# Recognition of a phage integrase domain by a minibinder

The target was a phage integrase N-terminal SAM-like domain-containing protein from Actinomycetes.

Target sequence: MFEAMLDGWAMQQRTRFLKAQTIQSRVDLVRRFAAFTKEYPWQWQAAEVEAFIDHLRSGQRPIVVSTARGYQNALRLFMEYVTDARYAWQQTCEEKFGQAPVQILHEWEHRRPRCRVRRRFPTRPAGL

Starting binder sequence: MEKLIKKLEELLDVAEAIDEEFGEEIEASELIDEFIQVSVLAQDFLYAPEKKTEEEGRAIIKEQKKTYRAALKFLKDEGLDVSHIKVN

All structures and effects on binding described here came from computation rather than experiment.

## The second helix and its neighbours

The first design combined A28Q and D44V, which left the binder much weaker in prediction. D44, on the binder's second helix, had formed hydrogen bonds with target S25 and Y71; valine, which has no polar side-chain atoms, only grazed Y71. On the first helix, A28 had made no lasting contact, and glutamine just reached target R114. The binder shifted, gaining a salt bridge from D19 to target R69 and a hydrogen bond from Q37 to target T22. Neither substitution could be blamed individually, and both were dropped.

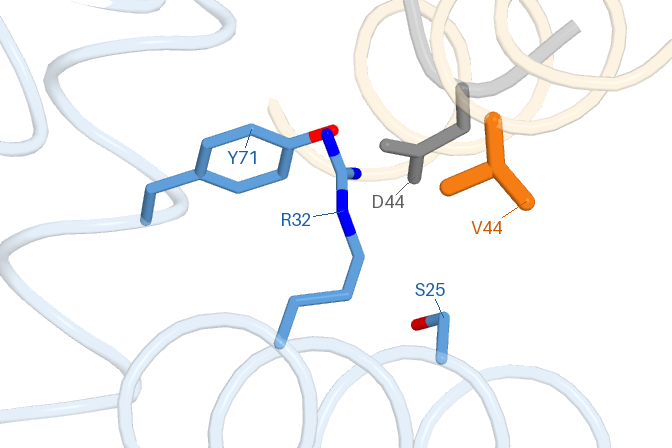
D44V near target S25, R32 and Y71, with the old side chain in gray, the new one in orange and target residues in blue, as in all close-ups. Each close-up shows one of several predicted models, with close polar atoms joined by dashes; the text counts only contacts that most of the models share.

With S39Q and D77K, the binder's predicted engagement with the target faded. S39, on the second helix, had hydrogen-bonded to target S66 and, through a backbone bond, to T67. Glutamine lay against target V64 and T67 and bonded to the latter, but the binder moved and its first helix lost its links from E9, L12 and E16 to target R61, V64 and R57, respectively. Position 77, on the third helix, stayed out of contact. Crowding by glutamine was the likelier cause, though it was not isolated.

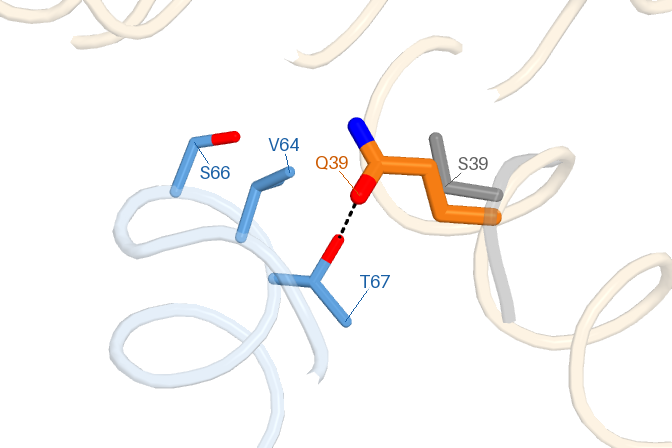
S39Q with target V64, S66 and T67, the old binder superimposed on the new pose.

The model suggested that E27L together with D44G left affinity higher than before. E27, on the first helix, had rested against target R111; leucine instead packed against R69 and H110 in a shifted pose, plausibly because these side chains offer nonpolar surface as well as polar groups. Glycine at binder position 44 gave up the bonds to target S25 and Y71, so those were not indispensable. Credit could not be divided, and the pair was carried forward as the best design so far.

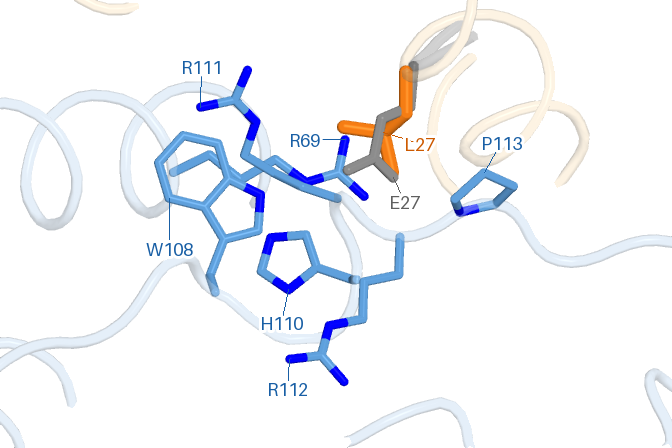
E27L with target R69, W108, H110, R111, R112 and P113.

S39L brought a large predicted loss of affinity, and the model could not place the binder reliably. Serine had nestled against target S66 while bonding to it and to T67. Leucine is bulkier and lacks the hydroxyl. Taken with the glutamine result, this suggested a tight site suited to a small polar residue, and serine was retained.

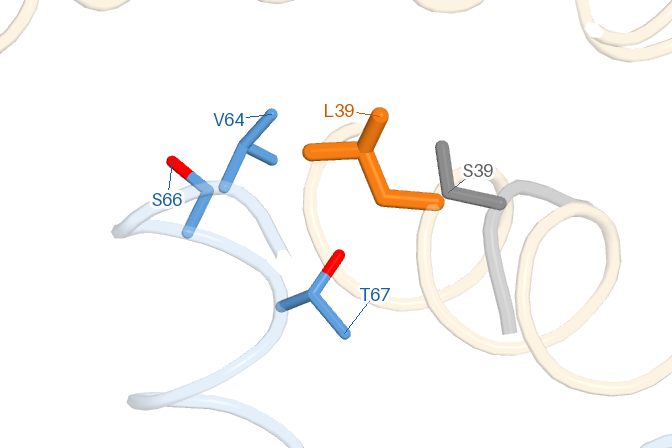
S39L with target V64, S66 and T67.

I32V left the binder a stronger one in prediction. Neither residue at this second-helix position kept steady contact with the target. The pose changed, however: binder Q43 gained a hydrogen bond to target T67, while L27 lost its packing on target H110. Removing a methyl group may have altered how the helices settled, but the contacts gave no direct explanation. This variant became the best design so far.

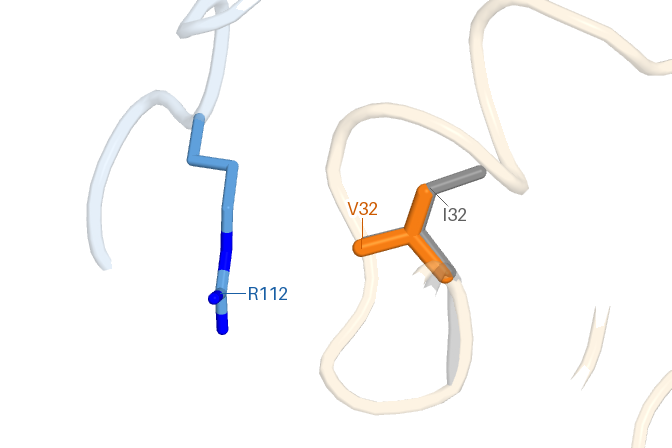
I32V near target R112, the old binder superimposed on the new pose.

The S29D variant's predicted engagement faded sharply, and it was set aside. Position 29 lay in the loop between the binder's first two helices and had no steady target contact as either serine or aspartate. The binder shifted, but the contacts did not account for the loss. A disturbed turn was one possibility.

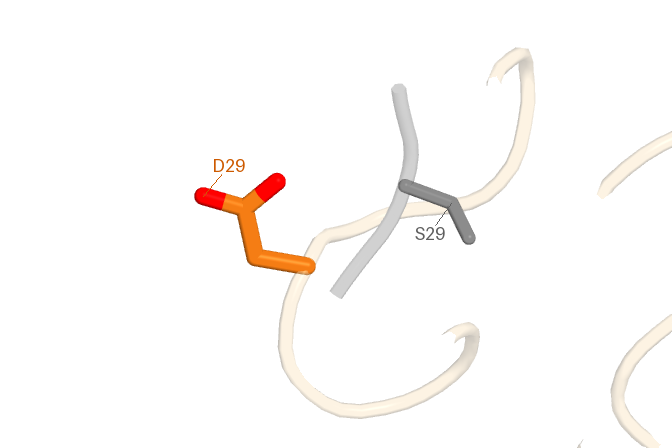
S29D, with the old binder superimposed on the new pose and no target residue close enough to draw.

## The first helix and the periphery

The model suggested that E16R left affinity far lower than before. On the binder's first helix, E16 had formed a salt bridge with target R57, packed against V64 and accepted a hydrogen bond from the backbone of V65. Arginine kept the V64 contact but bonded to the backbone of target P62 instead and brought its positive charge close to R61. Binder L12 lost target V64, although D19 and I36 gained contacts with target S66. A long cation probably fitted poorly where a carboxylate had met a backbone NH, and glutamate stayed.

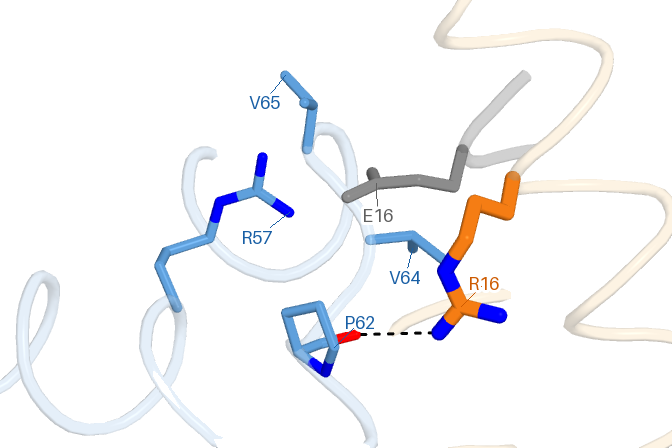
E16R with target R57, P62, V64 and V65.

E78Y gave about the same predicted affinity as the best design so far and was not kept. Glutamate, on the binder's third helix, had made no steady contact. Tyrosine brushed target F121 in a shifted pose, apparently too lightly for the aromatic rings to contribute much.

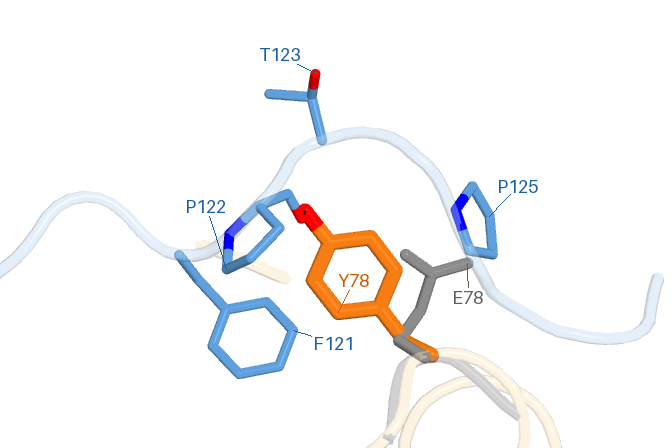
E78Y with target F121, P122, T123 and P125, the old binder superimposed on the new pose.

A28Y and Q37W together left a much weaker predicted binder. Tyrosine reached target R112, where alanine had touched nothing steadily. On the second helix, Q37 had packed on target T22 and hydrogen-bonded to S25; tryptophan lay against Q21 and T22 without that bond. The binder moved, and its L27 lost target R69. Either large ring might have displaced it, and neither was kept.

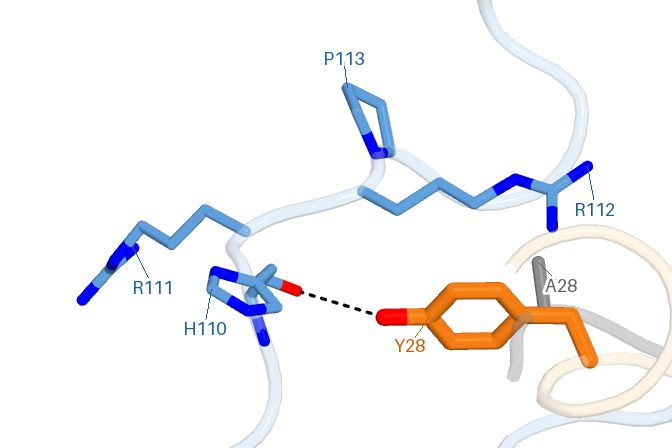
A28Y with target H110, R111, R112 and P113.

With E16D and E30N, predicted engagement remained about steady. The shorter aspartate lost the salt bridge to target R57 but preserved the packing on V64 and the bond to the V65 backbone. Binder position 30, in the loop, stayed out of contact. Although the pose shifted, the result suggested that meeting the target backbone mattered more than reaching R57. The best design so far was unchanged.

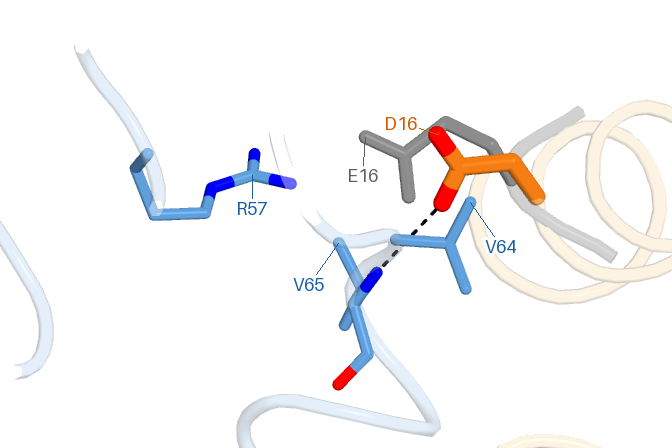
E16D with target R57, V64 and V65.

## The surface around target R69 and R111

The model suggested that I36D left affinity higher than before. Isoleucine, on the second helix, had only skimmed target S66, R69 and G70. Aspartate packed against S66 and R69 and formed a salt bridge with R69. As the binder shifted, its V40 lost packing on target T67 and its Q43 lost the hydrogen bond to that residue. Replacing a loosely seated hydrophobic group with a complementary charge apparently outweighed those losses, and this became the best design so far.

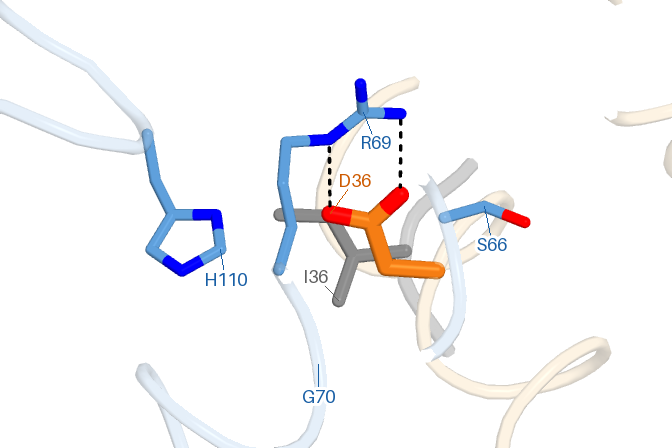
I36D with target S66, R69, G70 and H110.

E24Q produced little change in predicted affinity and was not adopted. Neither residue at this first-helix position held a target contact. The pose shifted, but a charge with no partner across the interface seemed to matter little.

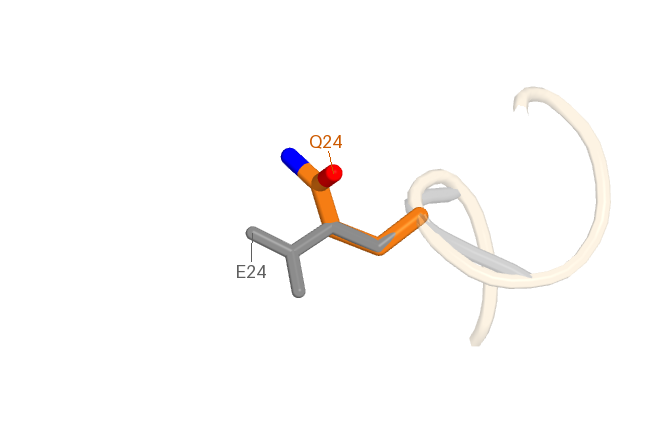
E24Q, with the old binder superimposed on the new pose and no target residue close enough to draw.

D33Y with E78F left a binder predicted to be about equally good. D33, on the second helix, had formed a salt bridge with target R111, whereas tyrosine only grazed target N73 in a changed pose. Binder position 78 made no steady contact before or after. The bridge thus appeared less valuable than the one at position 36, unless phenylalanine masked its loss. The pair was not carried forward.

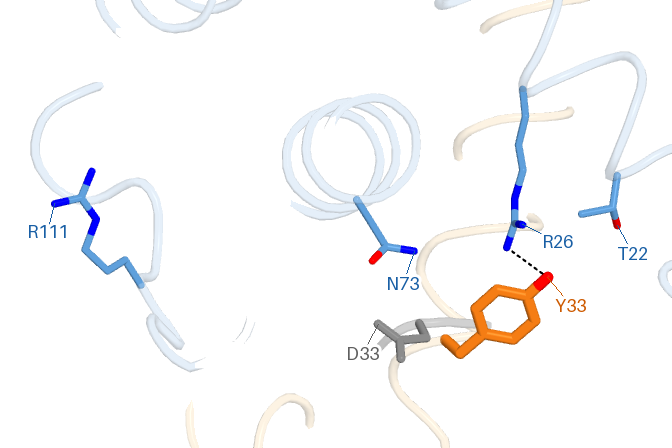
D33Y with target T22, R26, N73 and R111.

## The rim and the region around target V64

With E9F and Y47R, the binder's predicted engagement remained about steady, so neither was kept. On the first helix, phenylalanine preserved the packing of E9 on target R61 but not its salt bridge. On the second, arginine lay against target R32 as tyrosine had, now with like charges close together. Both changes looked electrostatically unfavourable; solvent exposure or the shift in pose may have softened them.

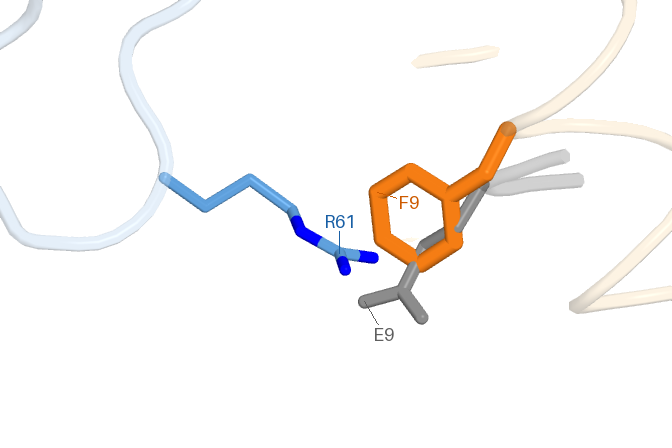
E9F with target R61.

The model suggested that E16Y left affinity far lower than before, and it found no dependable binding arrangement. In the best design so far, E16 packed on target V64 and V65 and bonded to the V65 backbone, by then without the R57 bridge. A bulky, neutral ring probably could not reproduce that fit. Of the residues tried here, only the acidic ones were accommodated, and glutamate again stayed.

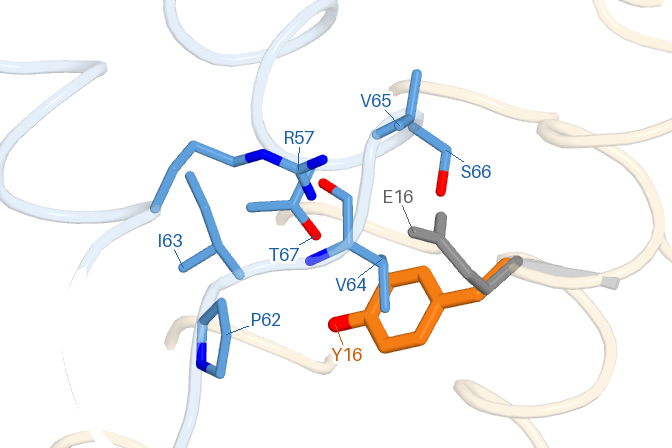
E16Y superimposed on the earlier design's pose, with target R57, P62, I63, V64, V65, S66 and T67.

E78I gave essentially unchanged predicted affinity and was not retained. Like glutamate, isoleucine made no steady target contact. With tyrosine and phenylalanine also tolerated, this third-helix position appeared to lie outside the working interface.

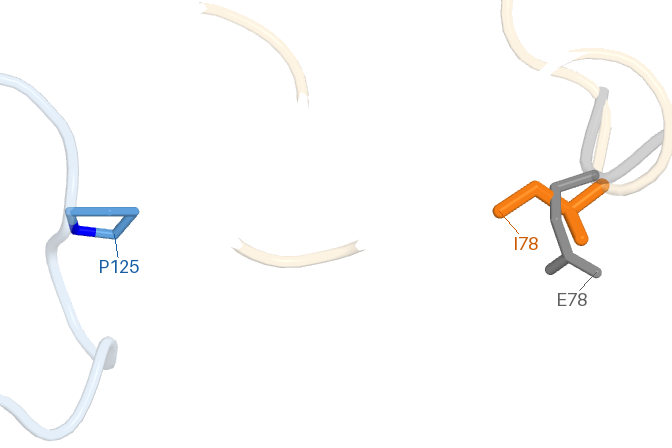
E78I near target P125.

A15I left the binder weaker in prediction. Alanine, on the first helix, had only brushed target S66, whereas isoleucine packed against it. The binder shifted, its F35 and D36 gained hydrogen bonds to target S66, and its V40 regained target T67. These added contacts did not explain the decline, though the branched side chain may have strained a close fit. Alanine was kept.

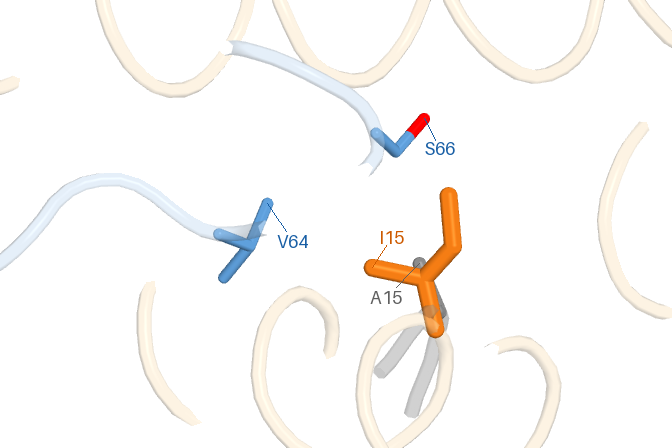
A15I with target V64 and S66.

With K6R and T67I in the binder, predicted engagement remained about steady. These positions, on its first and third helices, made no steady target contact before or after. A shift in pose restored packing between binder V40 and target T67 without evident benefit, and the substitutions were not adopted.

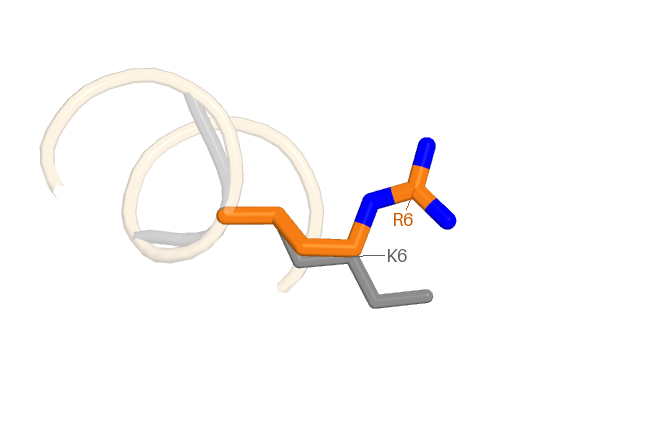
K6R, with the old binder superimposed on the new pose and no target residue close enough to draw.

## What the target favoured

The best design overall carried E27L, I32V, I36D and D44G. It had a confidently modelled interface and was predicted to bind far better than the starting design.

Final binder sequence: MEKLIKKLEELLDVAEAIDEEFGEEILASELVDEFDQVSVLAQGFLYAPEKKTEEEGRAIIKEQKKTYRAALKFLKDEGLDVSHIKVN

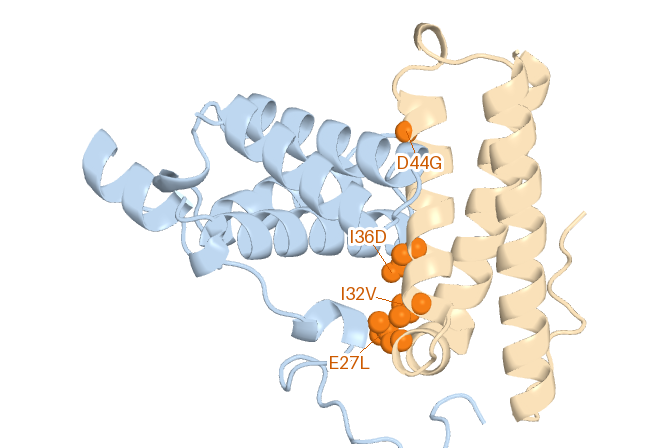
The final complex, with the target in pale blue, the binder in pale orange and side chains that differ from the start as orange spheres.

The predictions favoured a close fit along target V64 to T67, with a short or medium-length acidic residue at binder position 16 meeting the V65 backbone, a small serine at 39 bonding to S66, and alanine at 15. They also favoured aspartate at 36 against target R69, which binder D19 bridged as well. Valine at 32 helped indirectly, while leucine at 27 and glycine at 44 were supported only as a pair.

Other contacts completed the modelled interface without being tested singly. Binder L12, F35 and V40 supplied nonpolar packing on target V64, S66 and G70/Y71, respectively. Binder Q37 bonded to target S25, while L41 lay against target Q21 and Q43 against target I63 and T67. Binder positions 9, 33 and 47 tolerated changes made in pairs, and remote ones such as 24 and 78 offered little.

The predictions argued against larger side chains at 15 and 39, arginine or tyrosine at 16, and aspartate at 29. Enlarging position 28 was also suspect, although it was never tried alone. Throughout, the fit and chemistry of a contact appeared to matter more than simply touching more of the target.